Scientist: How does a nanobody grip exposed strands where greasy side chains sit among charged ones and backbone groups need hydrogen-bond partners? That is the problem on this S-protein homolog from Vitis rotundifolia.

Target: MSFLSGDTQAQQQGYREDGWLRDIFRPKFKILIDNRLRIPLAILCHSEDENSGNQVIQPGRSYSFQFRIYGFLILGPTVYCNMRWGPSSLEFTAYDGWRDRNEVGLHYSVNRNGIYINSNGQLSKFIEWV

Starting nanobody: EVQLVESGGGLVQPGGSLRLSCAASGRTINDYPMAWFRQAPGQEREFVAGIIHPGDARLYADSVRGRFTNSRDNSKNTLYLQMNSLRAEDTAVYYCAAGTGSPYRLSTEPETYDYWGQGTLVTVSS

Backbone model:
Amino acid sequence: MSFLSGDTQAQQQGYREDGWLRDIFRPKFKILIDNRLRIPLAILCHSEDENSGNQVIQPGRSYSFQFRIYGFLILGPTVYCNMRWGPSSLEFTAYDGWRDRNEVGLHYSVNRNGIYINSNGQLSKFIEWV
Amino acid sequence: EVQLVESGGGLVQPGGSLRLSCAASGRTINDYPMAWFRQAPGQEREFVAGIIHPGDARLYADSVRGRFTNSRDNSKNTLYLQMNSLRAEDTAVYYCAAGTGSPYRLSTEPETYDYWGQGTLVTVSS
Repeated sequence: MSFLSGDTQAQQQGYREDGWLRDIFRPKFKILIDNRLRIPLAILCHSEDENSGNQVIQPGRSYSFQFRIYGFLILGPTVYCNMRWGPSSLEFTAYDGWRDRNEVGLHYSVNRNGIYINSNGQLSKFIEWV
Repeated sequence: EVQLVESGGGLVQPGGSLRLSCAASGRTINDYPMAWFRQAPGQEREFVAGIIHPGDARLYADSVRGRFTNSRDNSKNTLYLQMNSLRAEDTAVYYCAAGTGSPYRLSTEPETYDYWGQGTLVTVSS
């Protein structure tokens, strides 16, 4: 009786487990941004480790940016986003490890009145401007 | 009630830098939208930069974007304006303002702000 196939599977499983351990301890967090303006929204989001690159979100469209977090630590990357639309510009903290410790992702909607957080279709104020 | 005191103004050559401070007392600045305005002789007050707690968001007038940086230090209850690459047209009295009736709202309109400092003069001249 031979168990060579079982041993081979265990070794292959071990090599792949190195990648899944990273995903468990450093899961991905997603920021989704809707452009509800009638003009293009330029945005660049970045952290210490990752960068969205310059993006232009057309009216009515969305963009997402992902990065790895530290699942059990309040110390993690802080993500900043710089936005420009028409003559206006704004920068803000899009992710903070302590502020957002109970979130699995964040969905921002940008309209002419400000930036709102979208939770299952319900908008709440984040930043308003005049 | 919040009391605001600006400092750090002075005479500087074009291309130079200054850092303005706005020390607040009475209440924590973290609870208020805050802004810098400036006024040159014969001109109306002009929005320069704003900052608000949710998201640590910063809004800049187009004329200063990339040159000025707004920040706050909650432990010192102080707002800062770092001004780099100064130009003659930046010459003005700079004012710190706080409070717009909503903790979520920044404004570029001076009349919306509840509290004001006395101002600090910045002169950019050769």

Colleague: Every structure and outcome here is computed, so the verdicts reflect modelled interfaces rather than measurements. Numbering runs sequentially along each chain, without an antibody scheme. Initially, the binder's CDR2 pairs with the target's backbone at Glu91 and Thr93, while CDR3 pairs with Glu128 and Val130.

Scientist: Binder Leu106, in CDR3, makes backbone hydrogen bonds to both of those last two residues. What does p.Leu106Ile do?

Colleague: Computed binding goes up sharply, and this variant becomes the baseline. Both bonds remain, and binder Tyr104 gains contact with target Phe126. Isoleucine's branching favors extended backbone and might help seat the loop in this context.

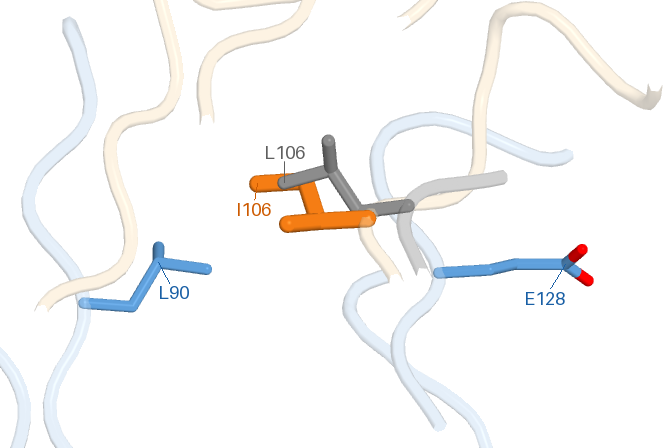
The p.Leu106Ile replacement near target Leu90 and Glu128, with the old side chain gray, the new one orange and target residues blue. Dashes in these pictures mark polar contacts in a single prediction; the text follows the consensus of the predictions, so the two can differ.

Scientist: In CDR2, Asp56 only grazes target Glu91, Phe92 and Thr93. How does p.Asp56His fare?

Colleague: It is predicted to bind much worse. His56 makes a backbone bond to target Thr93, but binder Pro54 loses target Phe126, and other contacts rearrange. The ring may be too bulky for this part of the loop.

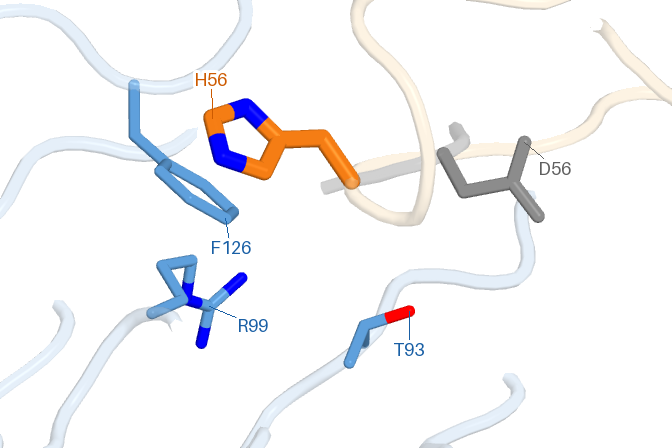
The p.Asp56His replacement with target Thr93, Arg99 and Phe126.

Scientist: Pro54, also in CDR2, rests against target Phe126. And with p.Pro54Trp?

Colleague: That underperforms in silico. Tryptophan still touches Phe126 and binder Asp56 gains a hydrogen bond to target Thr93, but binder Tyr104 loses its Phe126 contact. Proline's rigidity may help shape the loop.

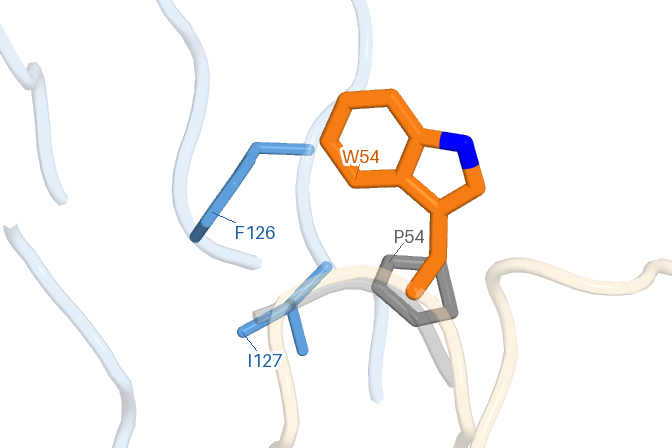
The p.Pro54Trp replacement beside target Phe126 and Ile127.

Scientist: Next come p.Ile52Val and p.Thr108Gly together. CDR2's Ile52 lies against target Ile127, and CDR3's Thr108 brushes target Val130.

Colleague: The pair gives a predicted loss. Val52 has no consistent contact, binder Pro54 loses target Phe126, and Gly108 remains peripheral. Valine is plausibly too short to reach Ile127, though the two effects cannot be separated.

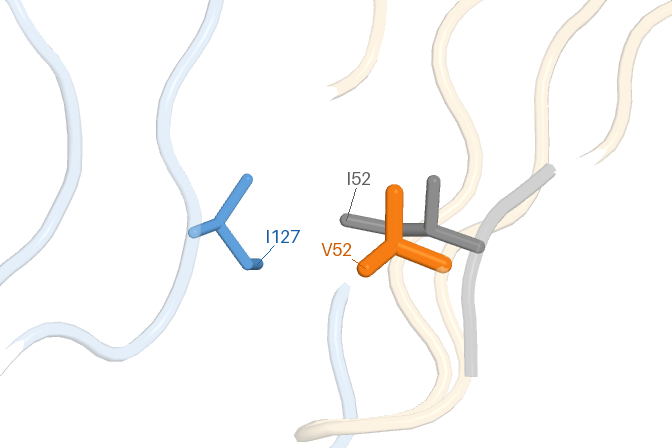
The p.Ile52Val replacement near target Ile127.

Scientist: What about p.Tyr104Trp with p.Ser107Gln, both in CDR3? Tyr104 contacts target Lys125 and Phe126 and pairs with the Glu128 backbone, while Ser107 skims target Val130.

Colleague: Computed binding drops steeply, and the binder has no reliable placement. A larger ring could disturb the backbone pairing, but the glutamine may also contribute.

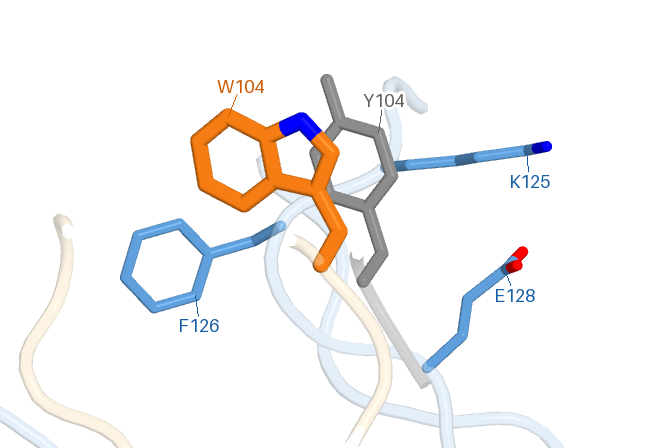
The p.Tyr104Trp replacement with target Lys125, Phe126 and Glu128.

Scientist: Back to binder Asp56, with its faint contact along target Glu91 to Thr93. What happens with p.Asp56Glu?

Colleague: A large predicted loss, with no trustworthy pose. The charge is unchanged, so this and the histidine result suggest that the loop needs a compact residue here.

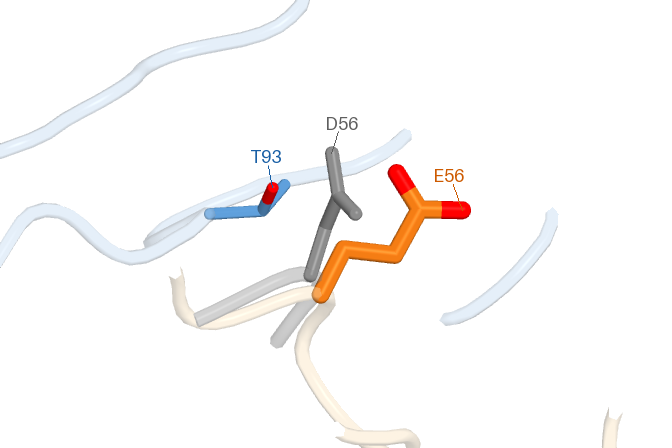
The p.Asp56Glu replacement near target Thr93.

Scientist: In CDR2, Pro54 touches target Phe126 and Leu59 touches target Leu90. How do p.Pro54Lys and p.Leu59Phe do together?

Colleague: The variant is predicted to bind worse. Lys54 keeps Phe126, and Phe59 reaches target Ile127 and Trp129 as well as Leu90, but binder Ile52 loses Ile127. The new ring may displace Ile52, or losing proline may loosen the loop.

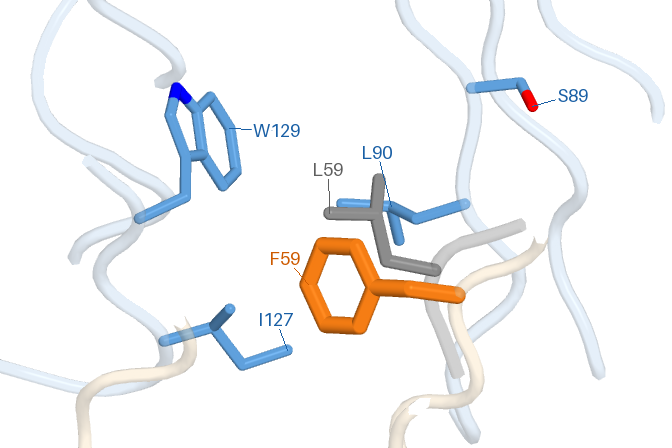
The p.Leu59Phe replacement among target Ser89, Leu90, Ile127 and Trp129.

Scientist: Pro103 in CDR3 has no lasting contact with the target. What does p.Pro103Arg bring?

Colleague: It underperforms badly in silico, and the binding arrangement becomes uncertain. Contacts don't explain this, although proline may hold neighboring Tyr104 in position.

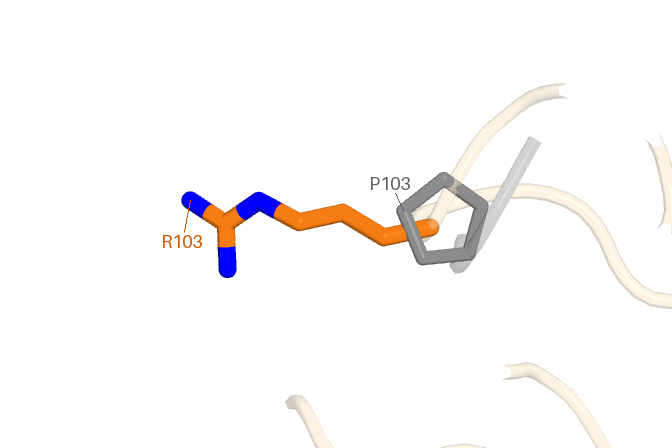
The p.Pro103Arg replacement, with no target residue close enough to draw.

Scientist: CDR2's Gly55 forms a backbone hydrogen bond with target Thr93. What about p.Gly55Arg?

Colleague: Computed binding goes up, making this the baseline. Arg55 keeps that bond, forms a salt bridge with target Asp100 and hydrogen-bonds to target Tyr108. It also lies against target Arg99, Tyr108, Ile117 and Phe126, and binder Ala57 gains contact with Phe126. A long hydrocarbon stem with a charged tip seems to suit this mixed patch, despite the like charge of Arg99.

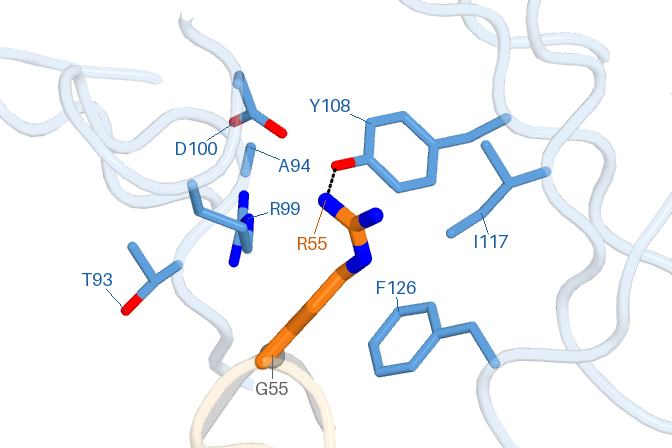
The p.Gly55Arg replacement among target Thr93, Arg99, Asp100, Tyr108, Ile117 and Phe126.

Scientist: So Ala57, in CDR2, now sits against target Phe126. How does p.Ala57Tyr turn out?

Colleague: It is predicted to bind far worse, and no dependable pose emerges. There is probably too little room for a ring between the loop and the target.

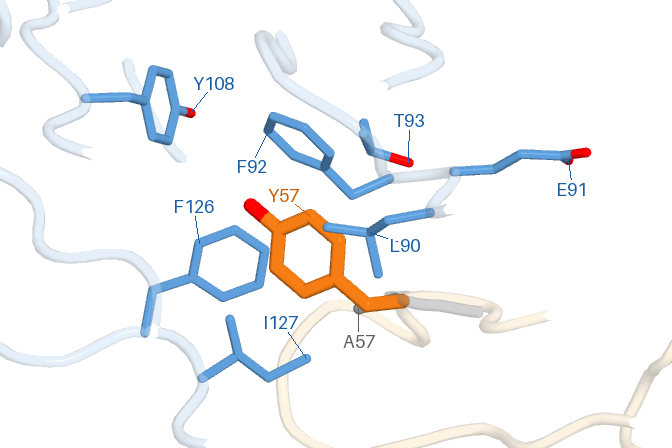
The p.Ala57Tyr variant laid onto the earlier design's pose, near target Leu90, Phe92, Phe126 and Ile127.

Scientist: Binder Arg55 has polar links to target Asp100 and Tyr108, plus the surrounding packing. What does p.Arg55Lys do?

Colleague: Computed binding falls heavily. Lysine retains only the Thr93 backbone bond and the Phe126 contact. Binder Pro54 and Ala57 lose Phe126, and a new salt bridge from binder Arg58 to target Glu91 doesn't compensate. Charge alone seems insufficient without arginine's reach and flat, hydrogen-bonding tip.

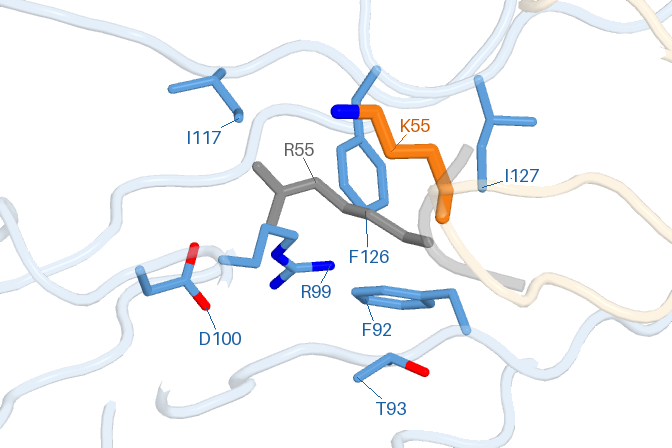
The p.Arg55Lys replacement with target Thr93, Arg99, Asp100, Ile117 and Phe126.

Scientist: Consider p.Arg55Phe with p.Ile106Leu. Arg55 links target Asp100 and Tyr108, while Ile106 touches target Ile127 and pairs with the Glu128 and Val130 backbone.

Colleague: That is a large predicted loss. Phe55 contacts target Arg99, Phe126 and Ile127 but cannot replace arginine's polar bonds. Leu106 keeps its backbone bonds while losing Ile127. The lysine result makes position 55 the likelier cause, though both replacements could matter.

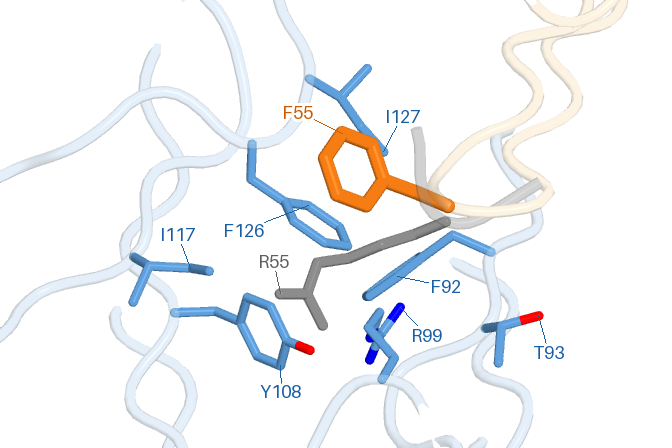
The p.Arg55Phe replacement with target Arg99, Tyr108, Phe126 and Ile127.

Scientist: And p.Ile52Leu with p.Arg58Gly, in CDR2? Ile52 meets target Ile127, and Arg58 pairs with the backbone of target Glu91.

Colleague: The variant strongly underperforms in silico, with no credible placement. Glycine might make the pairing strand too flexible, or leucine might fit poorly against Ile127.

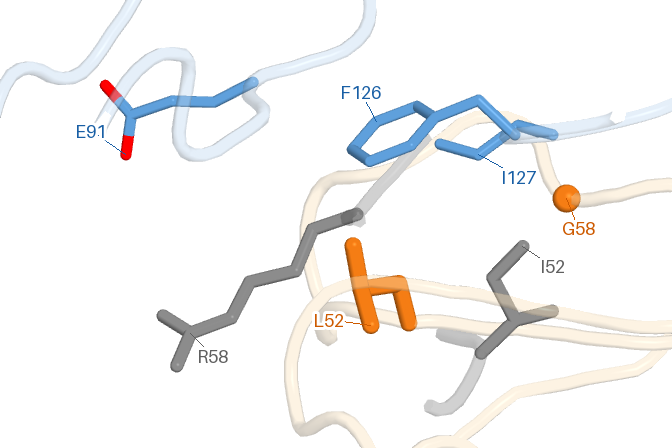
The p.Ile52Leu and p.Arg58Gly replacements near target Glu91, Phe126 and Ile127.

Scientist: What about p.Arg55Ile with p.Thr108Asp? Binder Arg55 reaches target Asp100 and Tyr108, whereas binder Thr108 only grazes target Val130.

Colleague: Computed binding goes far down. Ile55 keeps the Thr93 bond and touches target Phe126 and Ile127, but the polar links of the side chain disappear. Binder Asp108 stays marginal. Losing arginine is again the likely explanation, though the aspartate isn't tested alone.

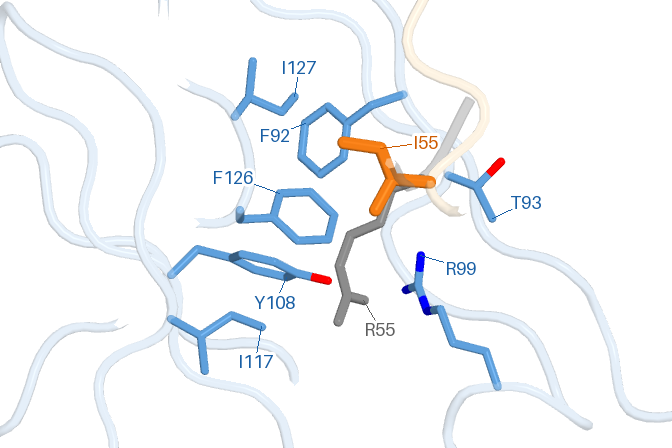
The p.Arg55Ile replacement with target Thr93, Tyr108, Phe126 and Ile127.

Scientist: Binder Asp56 skims target Glu91 to Thr93, and binder Arg58 pairs with the Glu91 backbone. How do p.Asp56Asn and p.Arg58Lys fare?

Colleague: Together they outperform the baseline in silico and are carried forward. The contacts are essentially unchanged, so they don't explain the gain. Asparagine stays compact while removing a negative charge near Glu91, which might help, but neither replacement can take the credit alone.

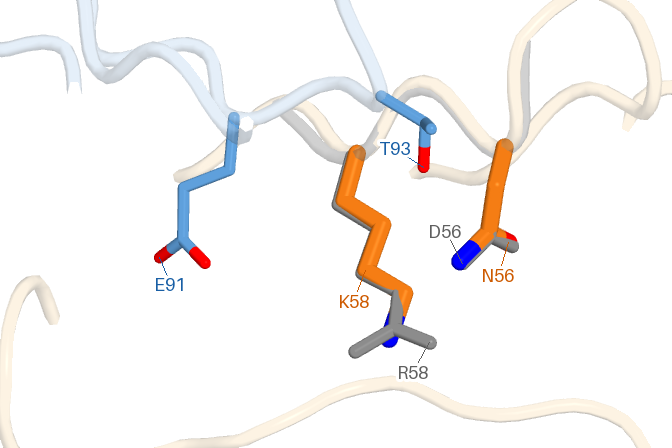
The p.Arg58Lys and p.Asp56Asn replacements beside target Glu91 and Thr93.

Scientist: Binder Ile106 still touches target Ile127 and bonds to the Glu128 and Val130 backbone. What does p.Ile106Leu do by itself?

Colleague: Computed binding is about the same, so the baseline keeps isoleucine. Leu106 retains Ile127 and Glu128 but drops the Val130 bond, and binder Ile52 loses Ile127. New contacts may compensate, including binder Ser102 with target Glu128 and binder Ser107 with Val130. Isoleucine's earlier advantage apparently depends on the surrounding sequence.

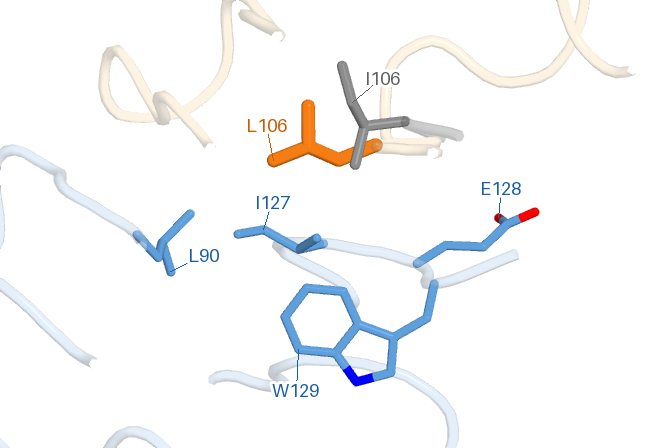
The p.Ile106Leu replacement among target Leu90, Ile127, Glu128 and Trp129.

Scientist: And p.Thr100Ser alongside p.Ile106Leu? CDR3's Thr100 has no persistent target contact, and Ile106 has the contacts just described.

Colleague: Predicted binding again holds level, and neither replacement is kept. Binder Ser100 makes no regular contact, Leu106 behaves as before, and binder Ser107 and Thr112 touch target Val130. Trimming a methyl group away from the interface seems to matter little.

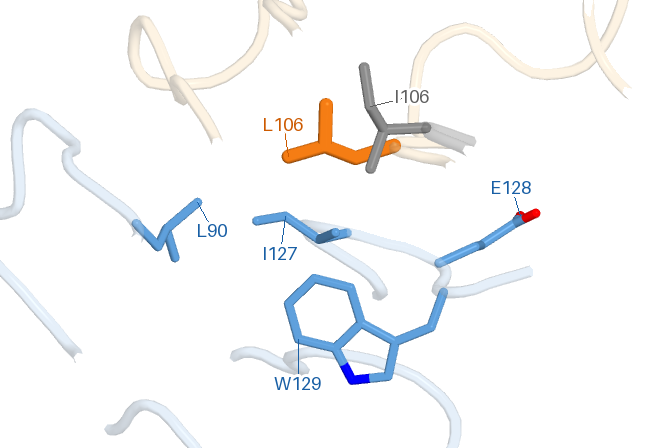
The p.Ile106Leu replacement in the double variant, with target Leu90, Ile127, Glu128 and Trp129.

Scientist: Binder Ala57 rests on target Phe126. What happens with p.Ala57Thr?

Colleague: It is predicted to bind much worse. Thr57 keeps Phe126 and hydrogen-bonds to target Arg99, but the pose shifts, and binder Arg55 loses its links to target Thr93 and Tyr108. As with tyrosine, extra bulk here probably pushes the loop out of position.

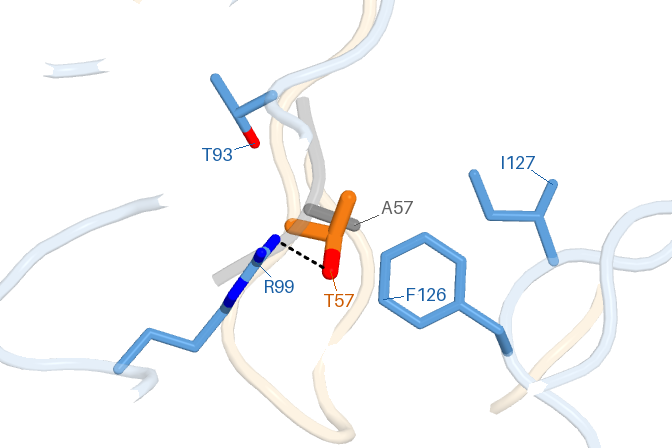
The p.Ala57Thr replacement, with the old binder laid onto the new pose near target Thr93, Arg99, Phe126 and Ile127.

Scientist: Which design comes out best overall?

Colleague: The one carrying p.Gly55Arg, p.Asp56Asn, p.Arg58Lys and p.Leu106Ile. It is predicted to bind far better than the starting nanobody, with a confidently modelled interface.

Final nanobody: EVQLVESGGGLVQPGGSLRLSCAASGRTINDYPMAWFRQAPGQEREFVAGIIHPRNAKLYADSVRGRFTNSRDNSKNTLYLQMNSLRAEDTAVYYCAAGTGSPYRISTEPETYDYWGQGTLVTVSS

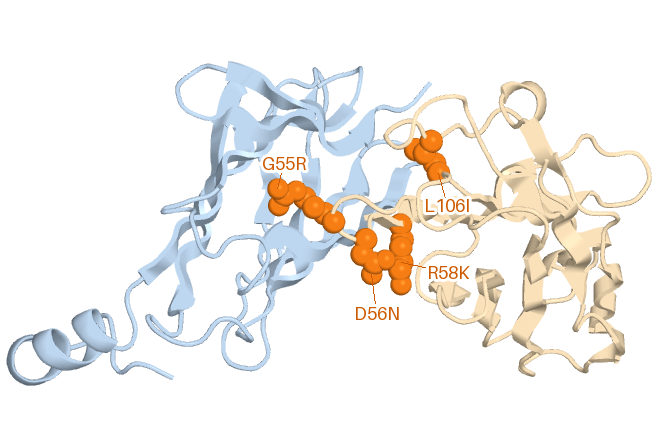
The whole final complex, with the target pale blue, the binder pale orange and side chains that differ from the start as orange spheres.

Scientist: What does this target want from a binder?

Colleague: The predictions favor backbone pairing along two stretches. Binder Arg55, Lys58 and framework Tyr60 pair with target Thr93, Glu91 and Ser89, while binder Tyr104 and Ile106 pair with target Glu128 and Val130. Binder Arg105 adds a salt bridge to Glu128.

The clearest side-chain preference is arginine at binder position 55, reaching target Asp100 and Tyr108 across a partly hydrophobic patch. Beside it, the predictions favor a compact residue at 56, with asparagine doing well alongside Lys58, and alanine at 57. Binder Ile52, Leu59 and Tyr104 supply hydrophobic packing against target Ile127, Leu90 and Phe126 and are worth retaining, though their replacements all come in pairs. Position 106 takes isoleucine or, in the final background, leucine.

The predictions argue against enlarging binder positions 56 and 57, replacing Pro54 or Pro103, and trading Arg55 for lysine or a purely hydrophobic side chain.